The target is nuclear transport factor 2 from Euplotidae.

Target sequence: MSDFQTVGEQFCEHYYKTISENRDDLAQLYTEDSMMTYEGDPIKGGAAIMEKLNGLPKISHKVITFDAQPSVGDGIVCMIGGDLIIEGNENPVKFAQTFHLQKGGDFGYYCLNDMFRLNYG

Starting binder sequence: SNSNSKVLAKVLEELENEKGERVSVLIQVTKESVRAYIFKNGGRRRVKAFSTEKEYEEFVEEIKEFIEDEKILEIVLERLEEQFEIFLEIRAQ

In silico complex, binder last:
């Protein structure tokens, strides 16, 4: 199993567990240089990204598909497809998400780019 | 969950000095706590949810060691104090 595949899968698993169980800790995965595009709306910087995420209801994710590729600077691009479940609503909505993970100077990875889309059937 | 609480007050501010220190601040007040997220260039951050004076004072001391520029620090500490006062007022209702 390649390093980029394993790292990408572990990041994804950690991300979706954290957003549902202890969302404040997602701040550790973003930086001031990070950018999120959420349903077409661009958001720059970890503080603004956390404001957006904290505005979301209680949600959980079921990952159905996962793809990863190595990128520049030992980076990793991830593409995720799956089901989003919103608290109190058992009817899932399809989602797609892309993460570009960048190696931070301390041998860890952080999310430099994040693009999220709901796919209404 | 804590991340789902209604935000009753907030600060979102970006600060920069001429020496390249950049600090981004999000502080959100809910009925349960104040949530503070302080991001600094170089990928460093300080994050805390607090609801007591002891926790607030501990975080203030942490931020004093985190932010180097005295002008930026003064602003961030002022915002933190303002939001904690709002939280205390909300809780007293």
């Amino acid at each position: 199993m390649s390093d980029f595949q394993t790292v990408g899968e572990q990041f994804c698993e950690h991300y979706y567990k954290t957003i549902s169980e202890n969302r404040d800790d997602l701040a550790q995965l973003y930086t001031e240089d990070s950018m999120m595009t959420y349903e077409g709306d661009p958001i720059k910087g970890g503080a603004a990204i956390m404001e957006k995420l904290n505005g979301l209801p209680k949600i959980s994710h079921k990952v159905i598909t996962f793809d990863a590729q190595p990128s520049v600077g030992d980076g990793i691009v991830c593409m995720i497809g799956g089901d989003l479940i919103i608290e109190g609503n058992e009817n899932p909505v399809k989602f797609a998400q892309t993460f570009h993970l960048q190696k931070g100077g301390d041998f860890g990875y952080y999310c430099l780019n994040d693009m999220f889309r709901l796919n209404y059937g | 969950s804590n991340s789902n609480s209604k935000v009753l007050a907030k600060v979102l501010e970006e600060l920069e000095n001429e020496k390249g220190e950049r600090v981004s601040v999000l502080i959100q007040v809910t009925k349960e706590s104040v949530r503070a997220y302080i991001f600094k260039n170089g990928g460093r951050r300080r994050v805390k949810a607090f609801s007591t004076e002891k926790e607030y004072e501990e975080f203030v001391e942490e931020i004093k060691e985190f932010i180097e520029d005295e002008k930026i620090l003064e602003i961030v500490l002022e915002r933190l104090e303002e939001q904690f006062e709002i939280f205390l007022e909300i809780r007293a209702q």

Every structure here is computed, and every statement about binding is a prediction drawn from a modelled interface, not a measurement.

## Round 1: R35N

Binder Arg35, on strand 3, lies against target Asp24 and forms a salt bridge with it. With R35N the design ranks about the same, so the starting design remains the running best. The shorter, neutral asparagine hardly reaches Asp24, which suggests that the salt bridge contributes little here.

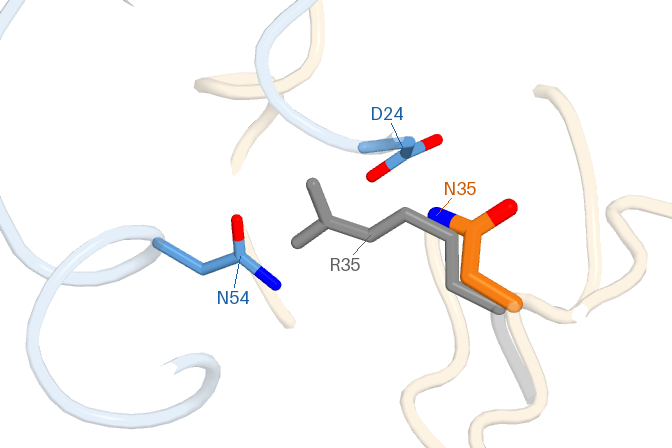
R35N beside target Asp24 and Asn54, with the old side chain gray, the new one orange and target residues blue. Here and below, any dashes link polar atoms that lie close in one sampled model; a bond that most other predictions lack is treated as absent in the text.

## Round 2: R35N/F39Y

R35N is now paired with a replacement of binder Phe39, which rests on target Ala27, Thr31, Gly46 and Ala47 from strand 3. Predicted binding is essentially unchanged, and neither replacement is kept.

Asn35 again only grazes Asp24. Tyr39 hydrogen-bonds to the Ala27 backbone and meets target Tyr30, Thr31, Glu32, Gly46 and Ala47. Losses nearby may offset this: binder Tyr37 stops packing against Asp24, and binder Arg45 loses its bond to the Tyr30 backbone.

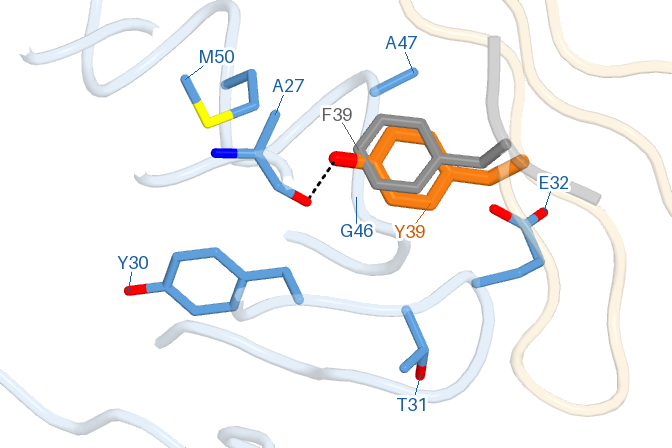
F39Y with target Ala27, Tyr30, Thr31, Glu32, Gly46, Ala47 and Met50.

## Round 3: L26H

Binder Leu26, on strand 2, sits against Ala47, Met50 and Glu51 of a target helix. L26H is predicted to impair binding severely and is dropped. The variant cannot be placed reliably on the target. A polar ring is probably a poor substitute for leucine against the nonpolar alanine and methionine.

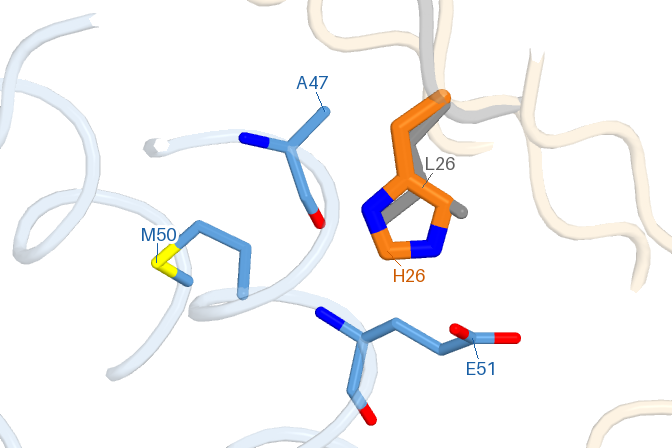
L26H, laid onto the earlier design's pose, with target Ala47, Met50 and Glu51.

## Round 4: Y37I

On strand 3, binder Tyr37 hydrogen-bonds to target Asp24 and Asn54 while covering Asp24, Ala27 and Met50. Y37I ranks far worse, and tyrosine stays. No dependable pose emerges. Isoleucine removes both ring and hydroxyl, so this round alone cannot say which loss matters.

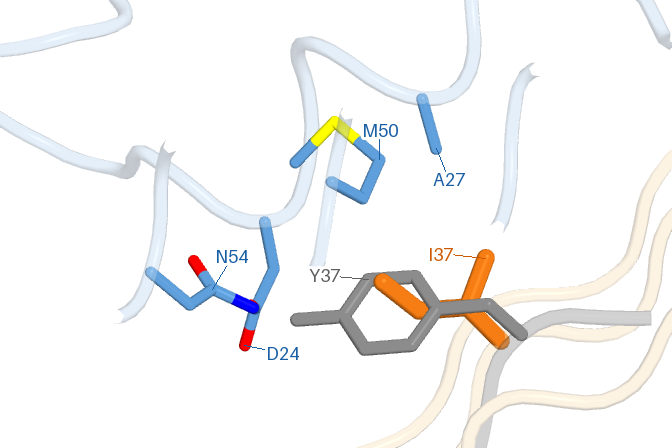
Y37I with target Asp24, Ala27, Met50 and Asn54.

## Round 5: R45H

From a binder loop, Arg45 hydrogen-bonds to the backbone of target Ala27, Gln28 and Tyr30, and leans on Gln28. R45H is expected to reduce affinity sharply and is discarded. The bound arrangement is uncertain, but histidine plausibly lacks the reach for those bonds and offers nothing in exchange.

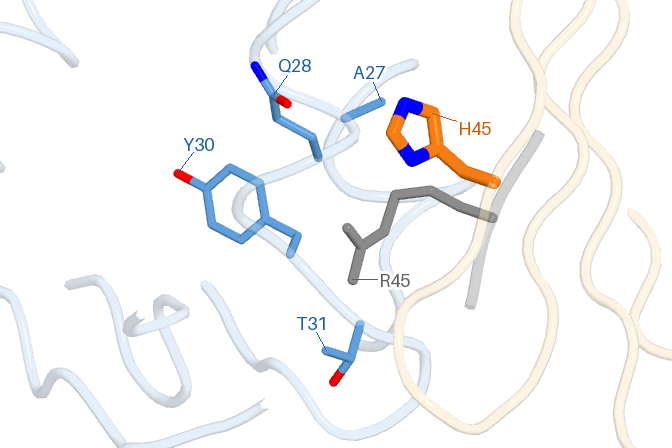
R45H near target Ala27, Gln28, Tyr30 and Thr31.

## Round 6: R45I

R45I puts a branched hydrocarbon in place of the same backbone-bonding arginine. The design ranks worse, leaving the running best as it is. Ile45 touches target Ala27 and Gln28, but its side chain cannot form hydrogen bonds, and the packing apparently falls short of repaying their loss.

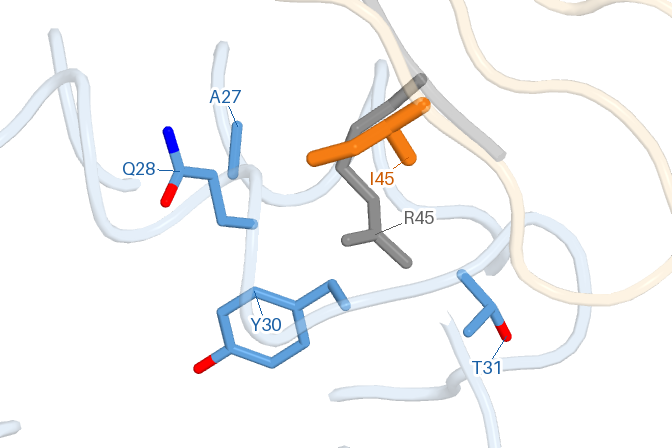
R45I near target Ala27, Gln28, Tyr30 and Thr31.

## Round 7: F39L

F39L exchanges the binder ring lying over target Ala27, Thr31, Gly46 and Ala47 for a smaller aliphatic group. It is predicted to destabilize the complex greatly and is not kept. There is no trustworthy pose to inspect. Glycine and alanine leave backbone exposed, and a flat ring may cover such a surface better than leucine can.

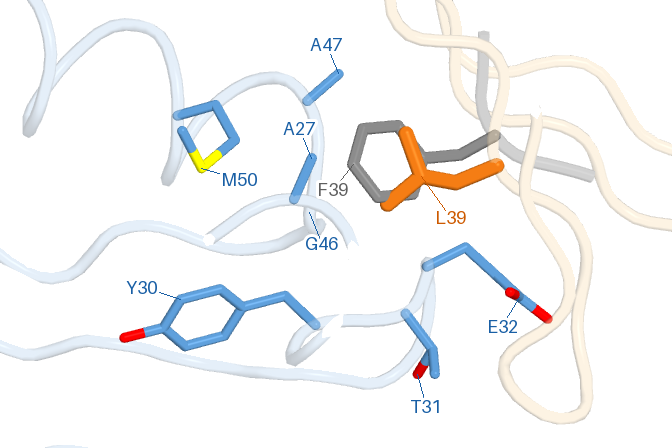
F39L with target Ala27, Tyr30, Thr31, Glu32, Gly46, Ala47 and Met50.

## Round 8: L26Y

L26Y places a large aromatic group where binder Leu26 meets target Ala47, Met50 and Glu51. The variant ranks far worse, so leucine stays. As with histidine, the binder finds no convincing placement. Both results suggest that the space against this helix suits a compact aliphatic side chain better than a rigid ring with polar atoms.

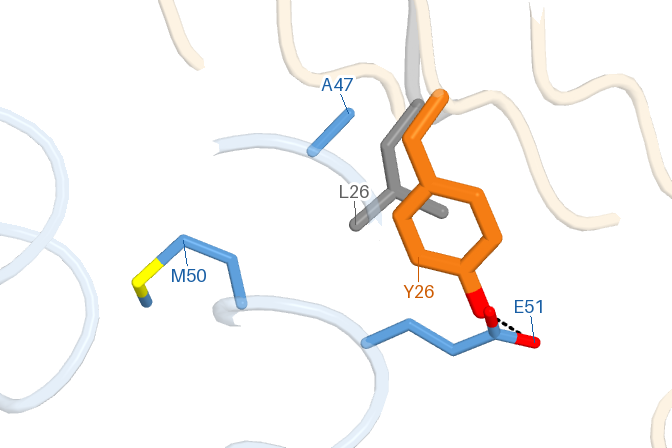
L26Y with target Ala47, Met50 and Glu51.

## Round 9: F39W

F39W enlarges the binder ring that contacts target Ala27, Thr31, Gly46 and Ala47. The replacement is expected to reduce affinity substantially and is set aside. The pose is unresolved, but aromatic character alone seems insufficient. With tyrosine tolerated and leucine disfavored, the site appears to fit a single six-membered ring.

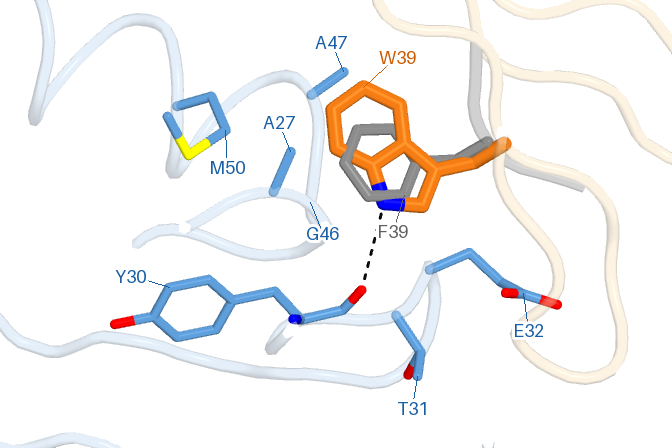
F39W with target Ala27, Tyr30, Thr31, Glu32, Gly46, Ala47 and Met50.

## Round 10: R45Y

R45Y brings a phenol ring to the loop position where binder Arg45 bonds to the backbone of target Ala27, Gln28 and Tyr30. It is predicted to impair binding heavily, and arginine remains. No reliable complex is modelled. Like histidine, tyrosine may give up those bonds while adding a ring that is hard to accommodate.

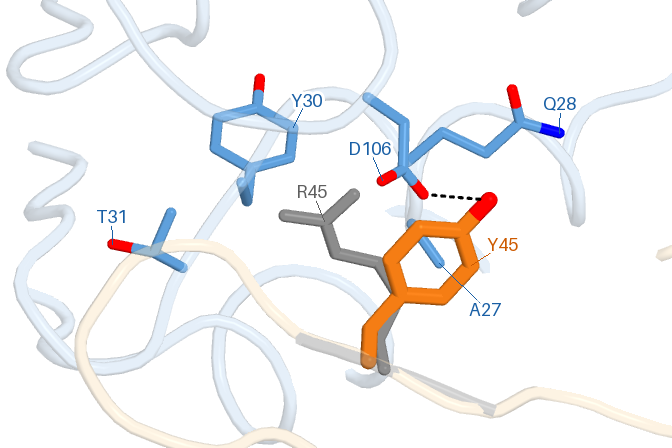
R45Y near target Ala27, Gln28, Tyr30, Thr31 and Asp106.

## Round 11: L12Q

Binder Leu12, on strand 1, touches target Ala47. L12Q ranks worse and is not carried forward. The variant's placement is uncertain. A likely cost is that glutamine's amide prefers water or a hydrogen-bonding partner to alanine's methyl group.

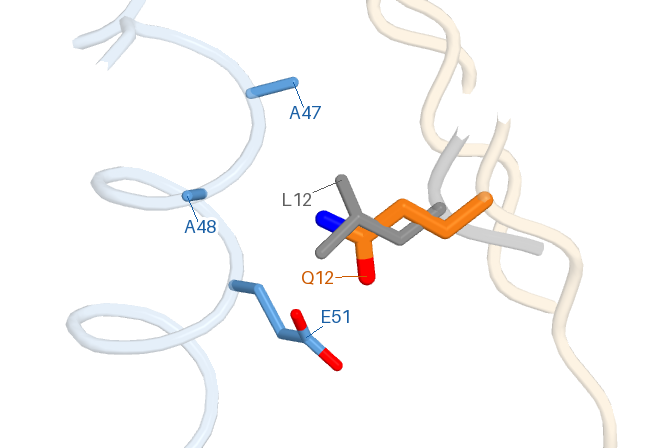
L12Q with target Ala47, Ala48 and Glu51.

## Round 12: Y37F

Y37F removes only the hydroxyl from binder Tyr37, the residue that hydrogen-bonds to target Asp24 and Asn54. This is predicted to improve binding, and the variant becomes the running best.

Phe37 loses the hydrogen bonds but still covers target Asp24, Ala27 and Met50. Read alongside Y37I, this points to the ring as the useful part. The hydroxyl's bonds may not repay the cost of stripping water from it.

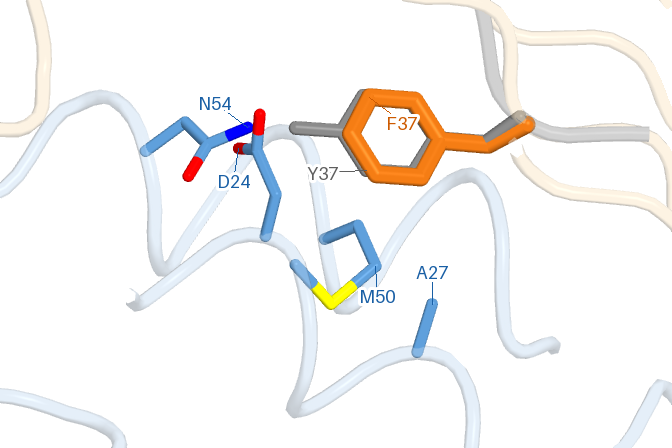
Y37F with target Asp24, Ala27, Met50 and Asn54.

## Round 13: F37V

F37V substitutes a small branched side chain for the binder ring on target Asp24, Ala27 and Met50. The design ranks far worse, and Phe37 is retained. No clear binding mode appears. Valine and isoleucine both suit strands, so their shared problem is probably too little reach and surface to replace the ring.

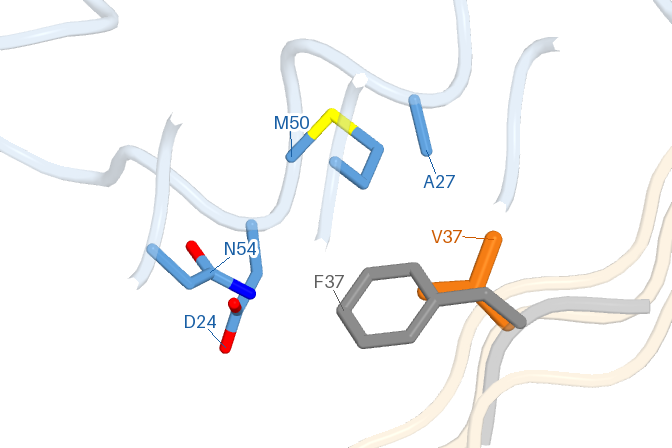
F37V with target Asp24, Ala27, Met50 and Asn54.

## Round 14: R45P

R45P replaces the binder arginine that still bonds to the backbone of target Ala27, Gln28 and Tyr30. It is predicted to stabilize the complex, making Y37F/R45P the running best.

Pro45 rests on Ala27 and Gln28. Elsewhere, binder Ser24 gains a hydrogen bond to target Glu32, and binder Phe39 gains contact with Tyr30 and Glu32. Isoleucine touches the same residues as proline yet ranks worse, albeit in the Tyr37 background. Proline's advantage may therefore lie in restricting the loop to a shape that seats the neighboring strands well.

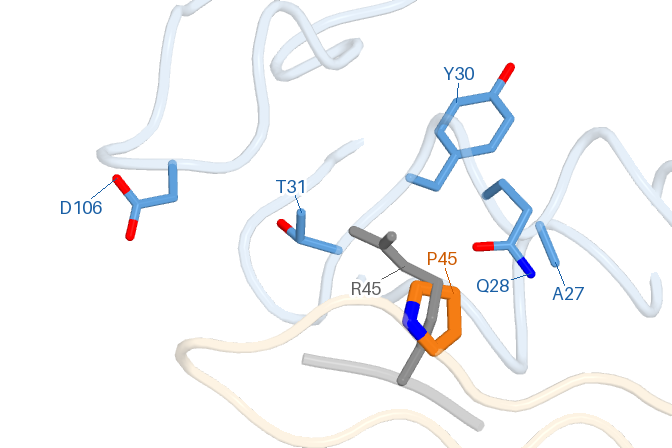
R45P near target Ala27, Gln28, Tyr30, Thr31 and Asp106.

## Round 15: R35H/R44V

Binder Arg35 forms a salt bridge with target Asp24, while binder loop residue Arg44 bonds to the backbone of target Gln28 and Phe107 and lies against Phe107. R35H/R44V is expected to reduce affinity greatly and is rejected.

The binder adopts a different pose. His35 meets target Asp3 and Thr6 and makes a backbone hydrogen bond with Gln10, while Val44 only brushes target Gln28, Gly108, Tyr109 and Tyr110. The arginines may help set the orientation, but their effects cannot be separated here.

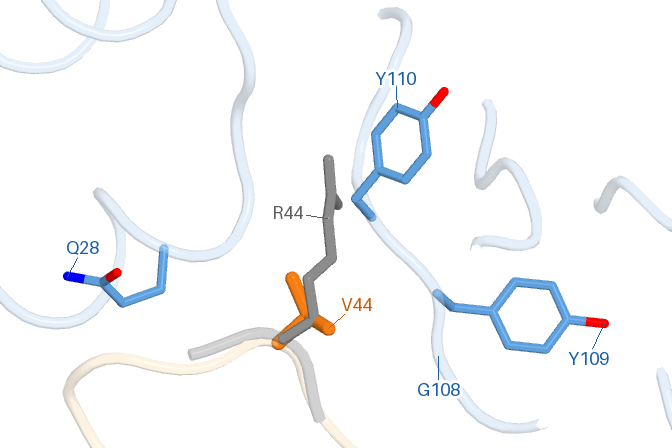
R44V, with the old binder laid onto the new pose, near target Gln28, Gly108, Tyr109 and Tyr110.

## Round 16: R22M

Binder Arg22, on strand 2, forms a salt bridge with target Asp33. R22M ranks worse, so arginine stays. Met22 scarcely reaches target Glu32, and a new contact between binder Arg44 and target Asp106 does not make up the difference. This acidic target loop seems to favor a positively charged partner.

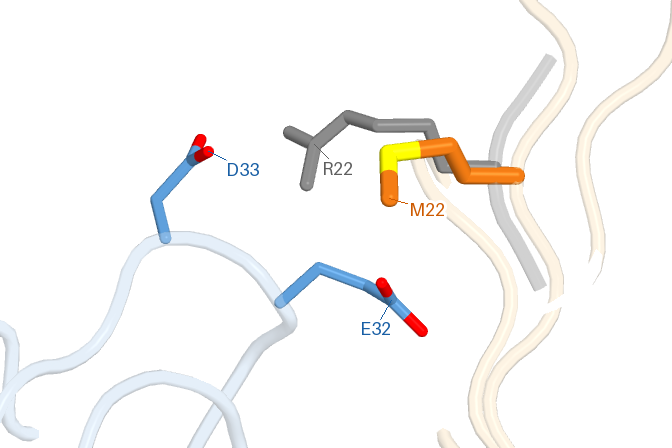
R22M beside target Glu32 and Asp33.

## Round 17: Q28L/F39Y

Binder Gln28, on strand 2, hydrogen-bonds to target Asn54, and binder Phe39 now contacts target Ala27, Tyr30, Thr31, Glu32, Gly46, Ala47 and Met50. Q28L/F39Y is expected to enhance affinity, and both replacements join the running best.

Leu28 lies against Asn54, which gains a hydrogen bond from binder Arg35. Tyr39 bonds to the Ala27 backbone and keeps the ring's contacts except Tyr30, while binder Pro45 loses touch with Ala27. Added nonpolar packing and a satisfied hydroxyl could both help, but neither replacement is tested alone.

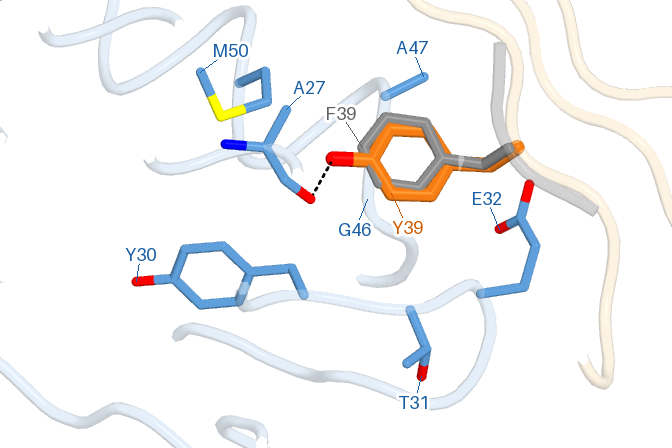
F39Y with target Ala27, Tyr30, Thr31, Glu32, Gly46, Ala47 and Met50.

## Round 18: V7P/K40R

Binder Val7, in a loop, only skims target Asn54, and binder Lys40, on strand 3, makes marginal contact with target Glu32. V7P/K40R leaves predicted binding about level and is not adopted. Pro7 has no consistent target contact, and Arg40 remains at the fringe of Glu32. Both positions are probably too peripheral for these replacements to matter.

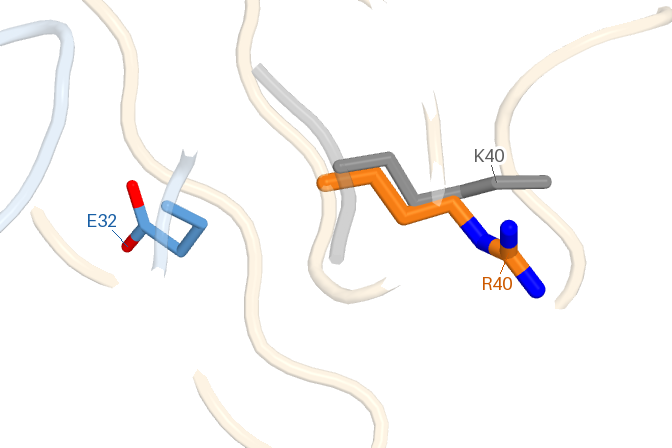
K40R beside target Glu32.

## Round 19: R44L/P45S

In the binder loop, Arg44 rests on target Phe107 and Pro45 on target Gln28. R44L/P45S is predicted to destabilize the complex severely, and the running best stands.

Leu44 makes no lasting contact, Ser45 hardly meets target Ala27 and Gln28, and binder Tyr39 loses its packing against target Met50. Lost contacts and a more flexible loop are plausible causes, though the effect cannot be assigned to either replacement.

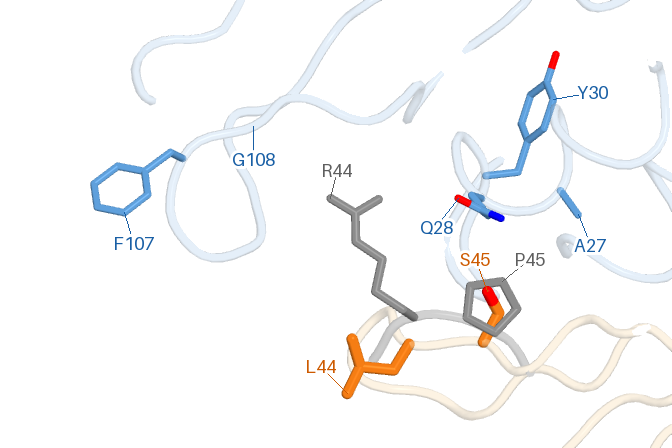
R44L/P45S near target Ala27, Gln28, Tyr30, Phe107 and Gly108.

## The resulting design

The overall best is the design from round 17, carrying Q28L/Y37F/F39Y/R45P. It ranks far better than the start, and its interface is predicted with confidence.

Final binder sequence: SNSNSKVLAKVLEELENEKGERVSVLILVTKESVRAFIYKNGGRPRVKAFSTEKEYEEFVEEIKEFIEDEKILEIVLERLEEQFEIFLEIRAQ

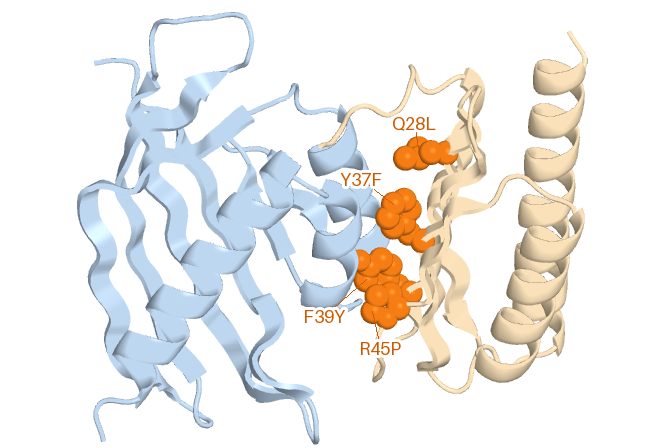
The whole final complex, with the target pale blue, the binder pale orange and side chains that differ from the start as orange spheres.

## What this target wants from a binder

The predictions favor a closely fitted, largely nonpolar center over target Ala27, Gly46, Ala47 and Met50. On the binder, that means leucine at 12 and 26 and a six-membered aromatic ring at 37 and 39. Phenylalanine is preferred at 37, while tyrosine at 39 is favored in combination with leucine at 28.

Around this center, they favor binder Arg22 opposite target Asp33 and proline at loop position 45. Keeping binder Arg44 against target Phe107 looks prudent, although it is only ever replaced alongside another residue. Binder Lys10 pairs with target Glu51 and binder Ser24 bonds to target Glu32, both untested, while the salt bridge from binder Arg35 appears dispensable in the starting design.

The predictions argue against glutamine at binder position 12, methionine at 22, histidine or tyrosine at 26, valine or isoleucine at 37, leucine or tryptophan at 39, and histidine, tyrosine or isoleucine at 45. At the center, they seem to reward size and shape more consistently than extra hydrogen bonds.